The target is an anti-sigma factor antagonist from Lentzea, and the sequence used may be one domain of it.

Target sequence: MRMSEHVPDVPDSVTATEVDGVPVVRVTGEVDEHTVEPIRSALTAQFDRHSPAIVLDLCATTFFGSTGLSVLVESQQRAENQDVVFAVVAPQRAVLRPMAVTGVDRVVHVHQTLPDALAAVRIQLVS

The binder is a nanobody, numbered here sequentially along its chain.

Starting binder sequence: QVQLVESGGSLVQPGGSLRLSCAASGRTRSINAMGWFRQAPGKEREFVAAIKLLNLRTNYADSAKGRFTLSRDNTKNTVYLQMNSLKPDDTAVYYCAARRRSGFSTEPEDYDYWGQGTQVTVSS

Predicted starting complex, target first:
């Protein structure tokens, strides 16, 4: 009997990389009060480097709590203050539903896939 | 600094269609949303529609829903307002506006840049 729907834990991780010259911060696993600070730190590092764009890729995020919503709002506000193009990738209901219930999806720019986010960022940067 | 230039305002018959354009230039990276307001004689400017430039999400006033479609050019900061099933009550000067903040707003004071306006007249 499978007592838990507990899939083997995907290690929580935050990585920063570049795709076609655009910084991408990828989050794997759960986003809650115990995991949020590395995410905030990774985004802050990109903002401190004065990157013209930042993509937050949440497609591998398995849980997205209120601290994650706070990071989205904070990051969008900082992006506006620094003229940074900030995009979020989140196709899954675990992230989209909390955003919709709180209205955060009307504040941040959500995309279904990383290629879509990168294409939109590129257009905005050359415009 | 961002400059907005509207075009496409015209005289049309009731039931007709019209497409307005707004081209943004200057530091366009600094804007997150563009929209349309309108002002009929003797009335306050009222919200029509807005679009977020990065993910193309739209917000429409009730008076525009189902009749107007706001879209963005695929390669530049030009937005289009397609207006169908026009009524005499749609007669107004239409103003393009742009906003640095990413959230939607229906309030004119929340928009940072404004165009000069284009006249739309719906009359037989």
């Amino acid at each position: 009997m499978r007592m838990s729907e507990h899939v083997p834990d995907v290690p929580d991780s935050v990585t920063a990389t570049e795709v076609d010259g655009v910084p991408v911060v990828r989050v794997t696993g759960e986003v809650d009060e115990h995991t949020v600070e590395p995410i905030r730190s990774a985004l802050t590092a990109q903002f401190d480097r004065h990157s013209p764009a930042i993509v937050l890729d949440l497609c591998a995020t398995t849980f997205f709590g209120s601290t994650g919503l706070s990071v989205l709002v904070e990051s969008q506000q900082r992006a506006e203050n620094q003229d940074v193009v900030f995009a979020v990738v989140a196709p899954q209901r675990a992230v989209l539903r909390p955003m919709a219930v709180t209205g955060v999806d009307r504040v941040v720019h959500v995309h279904q896939t990383l290629p879509d986010a990168l294409a939109a960022v590129r257009i905005q940067l050359v415009s | 600094q961002v400059q907005l230039v509207e075009s496409g305002g015209s005289l049309v018959q009731p039931g007709g269609s019209l497409r307005l354009s707004c081209a943004a230039s200057g530091r366009t990276r600094s804007i997150n949303a563009m929209g349309w307001f309108r002002q009929a004689p003797g009335k306050e400017r009222e919200f029509v529609a807005a679009i977020k430039l990065l993910n193309l999400r739209t917000n429409y006033a009730d008076s525009a829903k189902g009749r107007f479609t706001l879209s963005r050019d695929n390669t530049k900061n030009t937005v289009y307002l397609q207006m169908n099933s026009l009524k005499p009550d749609d007669t107004a000067v239409y103003y393009c506006a742009a906003r640095r903040r990413s959230g939607f707003s229906t309030e004119p004071e929340d928009y940072d840049y404004w165009g000069q306006g284009t006249q739309v007249t719906v009359s037989s």

Everything below is computed, not measured: a structure prediction model supplied the complexes, and the effect of each sequence change was inferred from how favorably that model judged the interface. Whether any of these designs binds in reality is unknown.

Trial 1 puts leucine in place of Ser102, in the third CDR loop (CDR3) of the binder. The substitution is predicted to be severely damaging, so the starting design remains the reference. In the reference, the side chain of Ser102 hydrogen-bonds to the target's Glu80 and to the backbone of its Val107, while the serine's own backbone also hydrogen-bonds to Glu80 and the residue rests against Gln76. With leucine, the model cannot settle on a reliable placement, so there are no new contacts to compare. A likely reason is that leucine's nonpolar side chain cannot form the hydrogen bonds that serine's does.

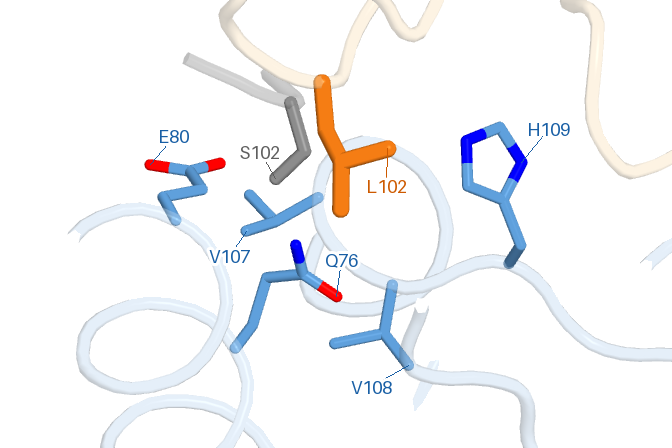
Binder Ser102 (gray) replaced by leucine (orange), with target residues Gln76, Glu80, Val107, Val108 and His109 in blue. The close-ups each come from a single predicted structure, whose polar contacts are dashed; the text counts only contacts that most of the models share.

Trial 2 turns to the first CDR loop (CDR1), with asparagine in place of Arg29. Computed binding goes down by a large margin, and the reference is unchanged. Arg29 hydrogen-bonds through its side chain to the backbone of the target's Asp83, and it also lies against Val85 and Leu125. The variant again has no dependable predicted pose. Asparagine is polar but much shorter than arginine, so it probably cannot cover the same nonpolar surface while also reaching Asp83.

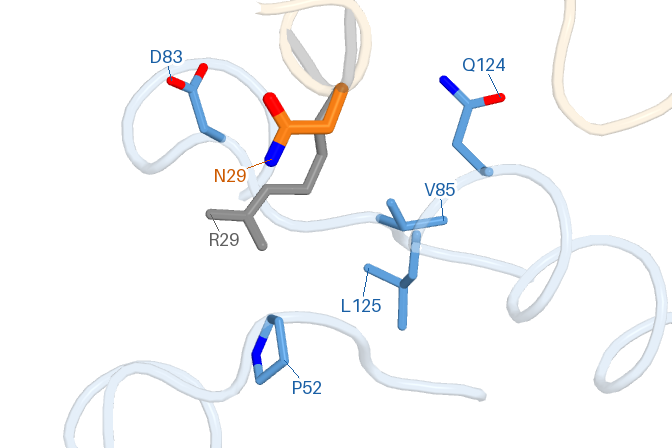
Asparagine in place of binder Arg29, laid onto the earlier design's pose, near target residues Pro52, Asp83, Val85, Gln124 and Leu125.

Trial 3 combines three substitutions: glycine in place of Ser30 in CDR1, lysine in place of Leu53 in the second CDR loop (CDR2), and threonine in place of Arg100 in CDR3. Together they are predicted to impair binding greatly, and the reference stands. Ser30 and Leu53 make only marginal contact with the target, at Asp83 and Gln124 respectively. Arg100 does far more, forming a salt bridge with Asp83 and a hydrogen bond to the backbone of Glu80. The variant's pose is too uncertain to read. Losing the arginine's charge is a plausible cause, since threonine cannot form a salt bridge, but the trial does not separate the three changes.

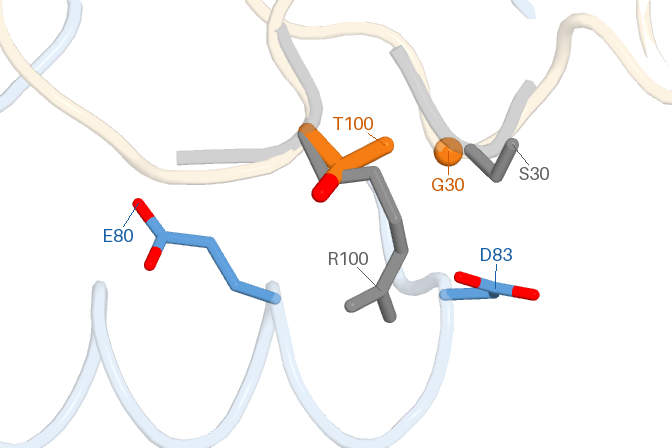
Threonine in place of binder Arg100 and glycine in place of Ser30, laid onto the earlier design's pose, near target residues Glu80 and Asp83.

Trial 4 returns to Ser102, this time with glycine in its place. The variant is predicted to bind much more weakly, and the reference holds. Here the model does give a pose, and it shows the serine's network gone, with Gly102 only grazing Glu80. Neighboring Arg101 loses its salt bridge with Glu80, though it still lies against that residue, and Arg29 exchanges its side-chain hydrogen bond at Asp83 for a backbone one to Gln124. Glycine has no side chain with which to replace serine's hydrogen bonds, which probably accounts for much of the loss.

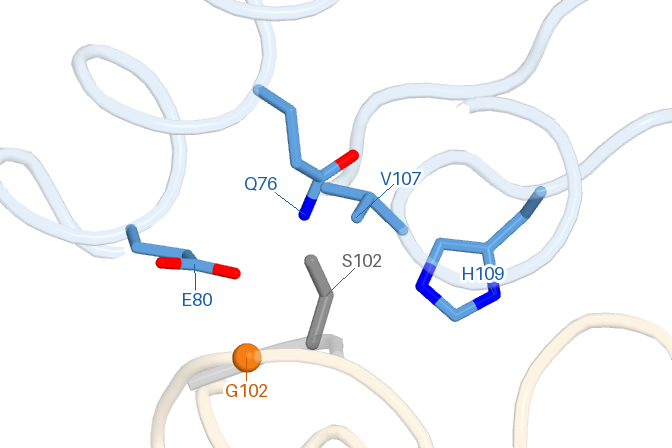
Glycine in place of binder Ser102, near target residues Gln76, Glu80, Val107 and His109.

Trial 5 brings together arginine in place of Ser30, tryptophan in place of Phe104, and serine in place of Glu109, the last two in CDR3. As a set they are computed to be unfavorable, and the reference is kept. Arg30 gains a salt bridge with the target's Asp83, but the binder's Arg27 loses the one it had there. Trp104 still lies against Arg106 and adds a hydrogen bond from its own backbone to that residue. Position 109 has no steady target contact before or after. One possible reading is that a new positive charge gains little where other arginines already serve the same aspartate. The separate effects remain unknown.

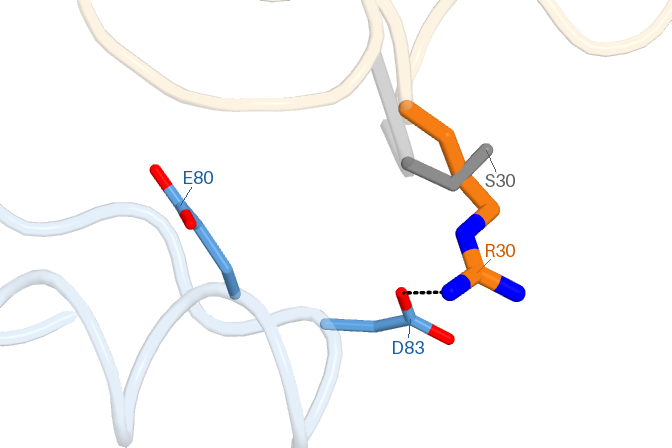
Arginine in place of binder Ser30, near target residues Glu80 and Asp83.

Trial 6 tests tryptophan in place of Leu53 in CDR2. The variant is predicted to bind more weakly, leaving the reference as it was. Leu53 hardly meets the target, whereas Trp53 hydrogen-bonds to Gln124. At the same time Arg72, in the framework, loses its own hydrogen bond to Gln124. Other hydrogen bonds appear, including one from Asn55 to the backbone of Val110, so the contacts alone do not explain the decline.

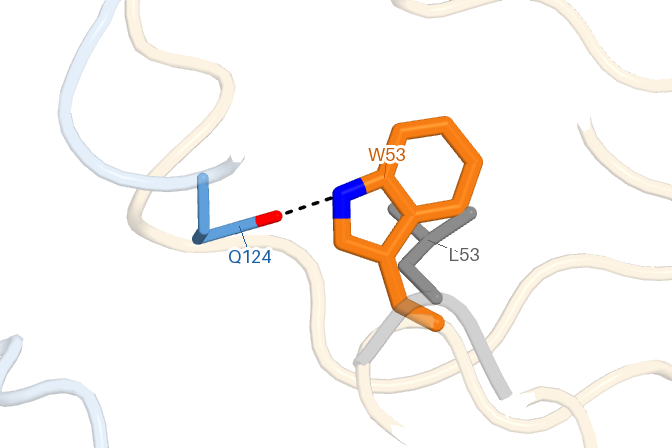
Tryptophan in place of binder Leu53, near target residue Gln124.

Trial 7 changes three neighbors in CDR3: tyrosine in place of Arg101, threonine in place of Ser102, and proline in place of Gly103. The combination is predicted to impair binding, so the reference does not move. Tyr101 still lies against Glu80 but no longer forms the salt bridge that Arg101 made. Thr102 keeps the hydrogen bonds to Glu80 and to the backbone of Val107, and Pro103 touches Arg106 only lightly. The missing charge pair at Glu80 is a reasonable suspect, because tyrosine is neutral, yet three changes made together cannot be ranked against one another.

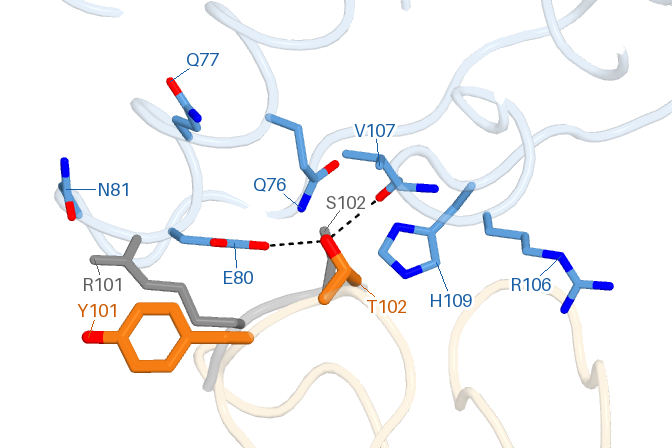
Threonine in place of binder Ser102 and tyrosine in place of Arg101, near target residues Gln76, Gln77, Glu80, Asn81, Arg106, Val107 and His109.

Trial 8 pairs aspartate in place of Asn55, in CDR2, with proline in place of Gly103. Together they are predicted to improve binding, and this variant becomes the new reference. Asp55 keeps its predecessor's contact with His109 and adds a hydrogen bond to the backbone of Val110. Pro103 now lies against Val107, where glycine made only slight contact. The added polar contact from one residue and nonpolar contact from the other may both contribute, but the trial cannot divide the gain between them.

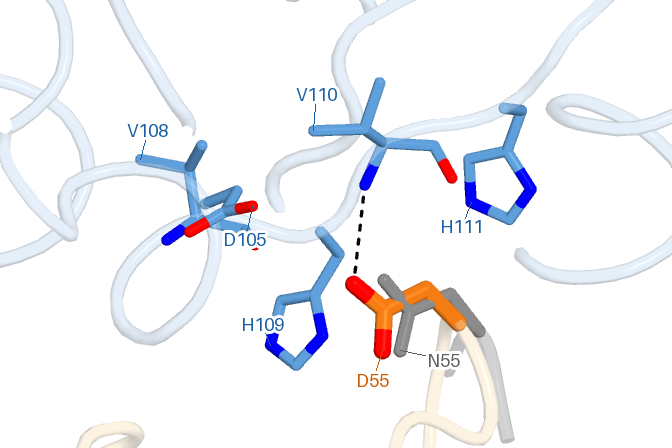
Aspartate in place of binder Asn55, near target residues Asp105, Val108, His109, Val110 and His111.

Trial 9 places isoleucine where Met34 stands, at the end of CDR1. The substitution is predicted to be tolerated, with computed binding essentially unchanged, and it is not carried forward. Neither side chain has a steady contact with the target. The only recorded difference is that Arg27 no longer rests against Asp83. Exchanging one nonpolar side chain for another away from the interface would be expected to matter little.

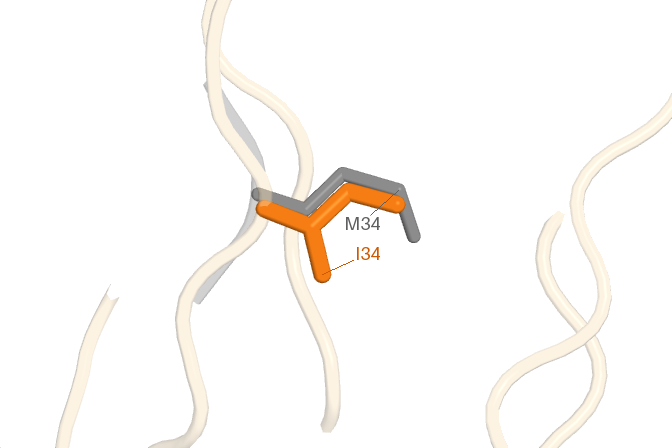
Isoleucine in place of binder Met34, with no target residue close enough to be drawn.

Trial 10 moves one position back, with isoleucine in place of Ala33. Computed binding goes up, and the variant becomes the reference. Like its predecessor, Ile33 does not steadily touch the target, so any benefit must be indirect. Elsewhere, Thr28 gains hydrogen bonds to the backbone of Gln124 and Val126, and Leu54 gains contact with Val121, while Asn32 and Lys52 lose some of theirs. The larger nonpolar side chain may help support the neighboring loops, although the contacts do not establish this.

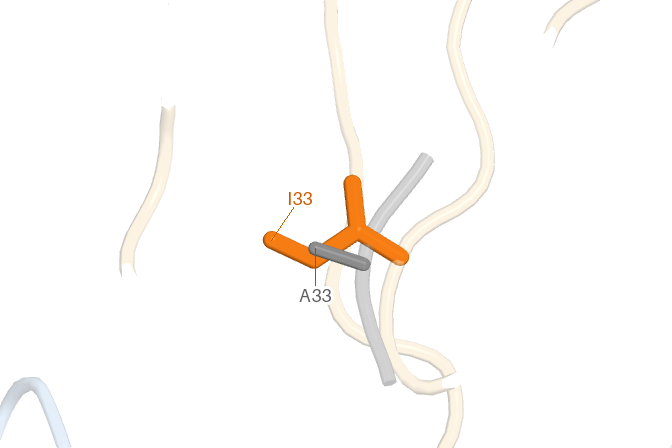
Isoleucine in place of binder Ala33, with no target residue close enough to be drawn.

Trial 11 joins lysine in place of Arg57, in CDR2, with asparagine in place of Arg100. The pair is predicted to be highly damaging, and the reference is retained. Arg57 had hydrogen-bonded to the backbone of Asp105, but Lys57 only brushes Asp105 and Val110. Asn100 loses both the salt bridge with Asp83 and the hydrogen bond to the backbone of Glu80. Lysine preserves the positive charge at position 57, so charge alone does not seem enough to hold that contact. How much each substitution costs is not resolved.

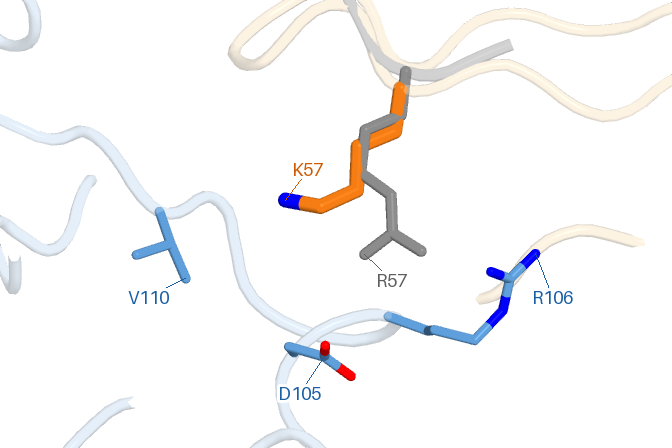
Lysine in place of binder Arg57, near target residues Asp105, Arg106 and Val110.

Trial 12 makes three substitutions: glycine in place of Ser30, valine in place of Ile31, and tyrosine in place of Lys52. The set is predicted to be advantageous, and it is carried forward as the reference. Gly30 makes less contact with Asp83 than serine did, and Val31 keeps the backbone hydrogen bond to Gln124. Tyr52 retains the hydrogen bond to the backbone of Arg106 and the contact with His109, and it now lies against Arg106 as well. Tyrosine offers an aromatic surface without placing another positive charge beside Arg106, which may suit this spot, but the gain belongs to the set.

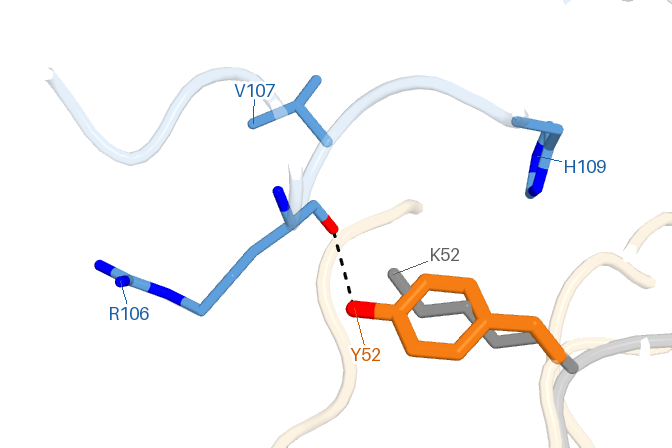
Tyrosine in place of binder Lys52, near target residues Arg106, Val107 and His109.

Trial 13 tests arginine in place of Gly30 on its own. It is predicted to bind more weakly, and the reference stays put. Arg30 does form a salt bridge with Asp83, where glycine made almost no contact. In exchange, the backbone hydrogen bond from Arg29 to Gln124 disappears, as do the side-chain hydrogen bonds from Asn32 to Gln76 and from Ser102 to the backbone of Arg106. The extra charge pair apparently does not repay what is lost around it.

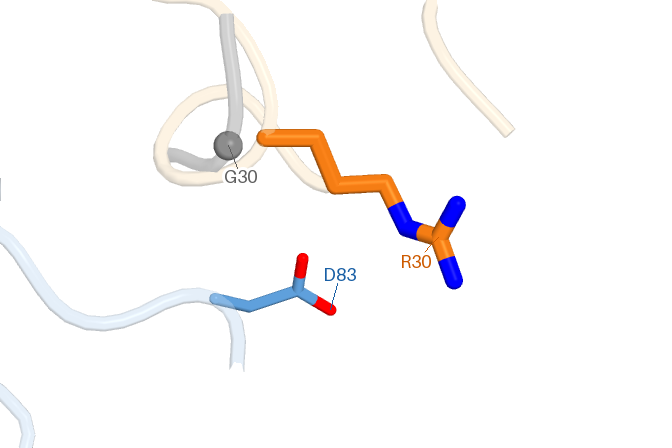
Arginine in place of binder Gly30, near target residue Asp83.

Trial 14 puts phenylalanine in place of Arg100, again as a single change. The substitution is predicted to be damaging, and the reference is unaltered. Phe100 only skims Glu80, with neither the salt bridge to Asp83 nor the hydrogen bond to the backbone of Glu80. Arg29 picks up a salt bridge with Asp83, and the backbone of Gly30 hydrogen-bonds to it, but these evidently compensate only in part. Phenylalanine is uncharged and nonpolar, a poor match for the acidic residues here.

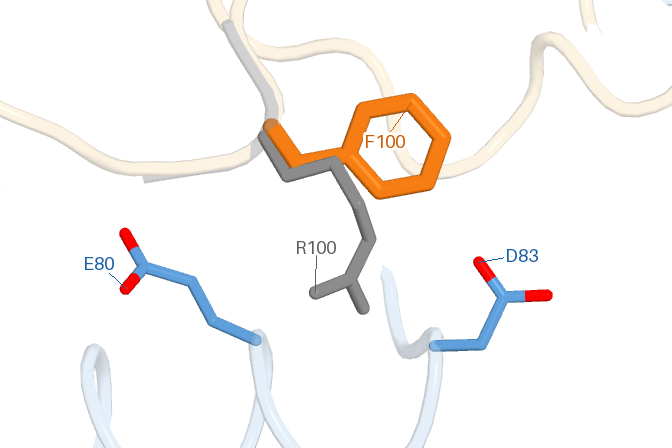
Phenylalanine in place of binder Arg100, near target residues Glu80 and Asp83.

Trial 15 combines glutamine in place of Gly30, isoleucine in place of Leu53, and aspartate in place of Arg57. Computed binding falls sharply, and the reference is kept. Arg57 had hydrogen-bonded to the backbone of Asp105 and Val108, while Gly30 and Leu53 were only marginal contacts. No trustworthy pose emerges for the variant. Reversing the charge at position 57 would set one aspartate near another, a likely source of trouble, though the other two changes may also contribute.

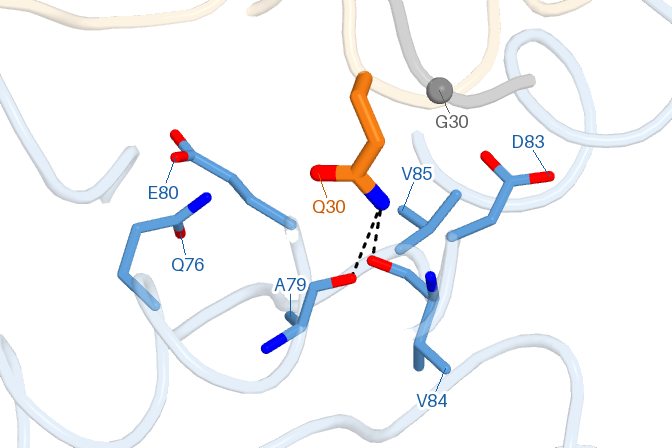
Glutamine in place of binder Gly30, near target residues Gln76, Ala79, Glu80, Asp83, Val84 and Val85.

The best design overall is therefore the one from trial 12. It carries Gly30, Val31, Ile33, Tyr52, Asp55 and Pro103, and it is predicted to bind far more tightly than the starting design.

Final binder sequence: QVQLVESGGSLVQPGGSLRLSCAASGRTRGVNIMGWFRQAPGKEREFVAAIYLLDLRTNYADSAKGRFTLSRDNTKNTVYLQMNSLKPDDTAVYYCAARRRSPFSTEPEDYDYWGQGTQVTVSS

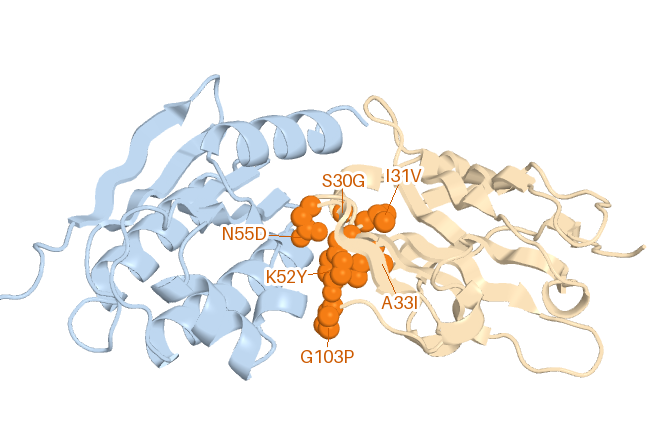
The whole final complex, with the target pale blue, the binder pale orange, and the side chains that differ from the start shown as orange spheres.

The predictions favor a binder that answers the target's acidic patch, Glu80 and Asp83, with well-placed positive charge. Arg100 is the clearest case: replacing it with phenylalanine alone weakens predicted binding, and the sets containing threonine or asparagine there also do poorly. Arg101 pairs with Glu80, but its replacement was tried only alongside other changes. More charge is not automatically better, since arginine at position 30 is unfavorable on its own despite its new salt bridge. Glycine is acceptable there within the best design, although it also appeared in a set that failed.

Position 102 calls for a small side chain that can hydrogen-bond. Leucine and glycine are each strongly unfavorable, while threonine keeps the main hydrogen bonds but was tested only in a losing set. At position 29, a long, positively charged side chain serves both Asp83 and the nonpolar surface of Val85 and Leu125, and asparagine is a poor substitute. Arg57 appears worth keeping for its hydrogen bonds near Asp105, with the caution that lysine and aspartate were never tested there alone.

Around Arg106 and His109, the favored design uses tyrosine at position 52 and aspartate at position 55, but both arrived in company, and the hydrogen bond first seen from Asp55 to Val110 is absent from the final interface. Proline at position 103 appears in both a losing and a winning set, so its own value is open. Leu54 reaches the nonpolar patch of Val85, Ala87 and Ala120 and was never varied. Its neighbor Leu53 is best not exchanged for tryptophan. Finally, isoleucine at position 33 is favorable without touching the target, a reminder that residues behind the interface can matter too.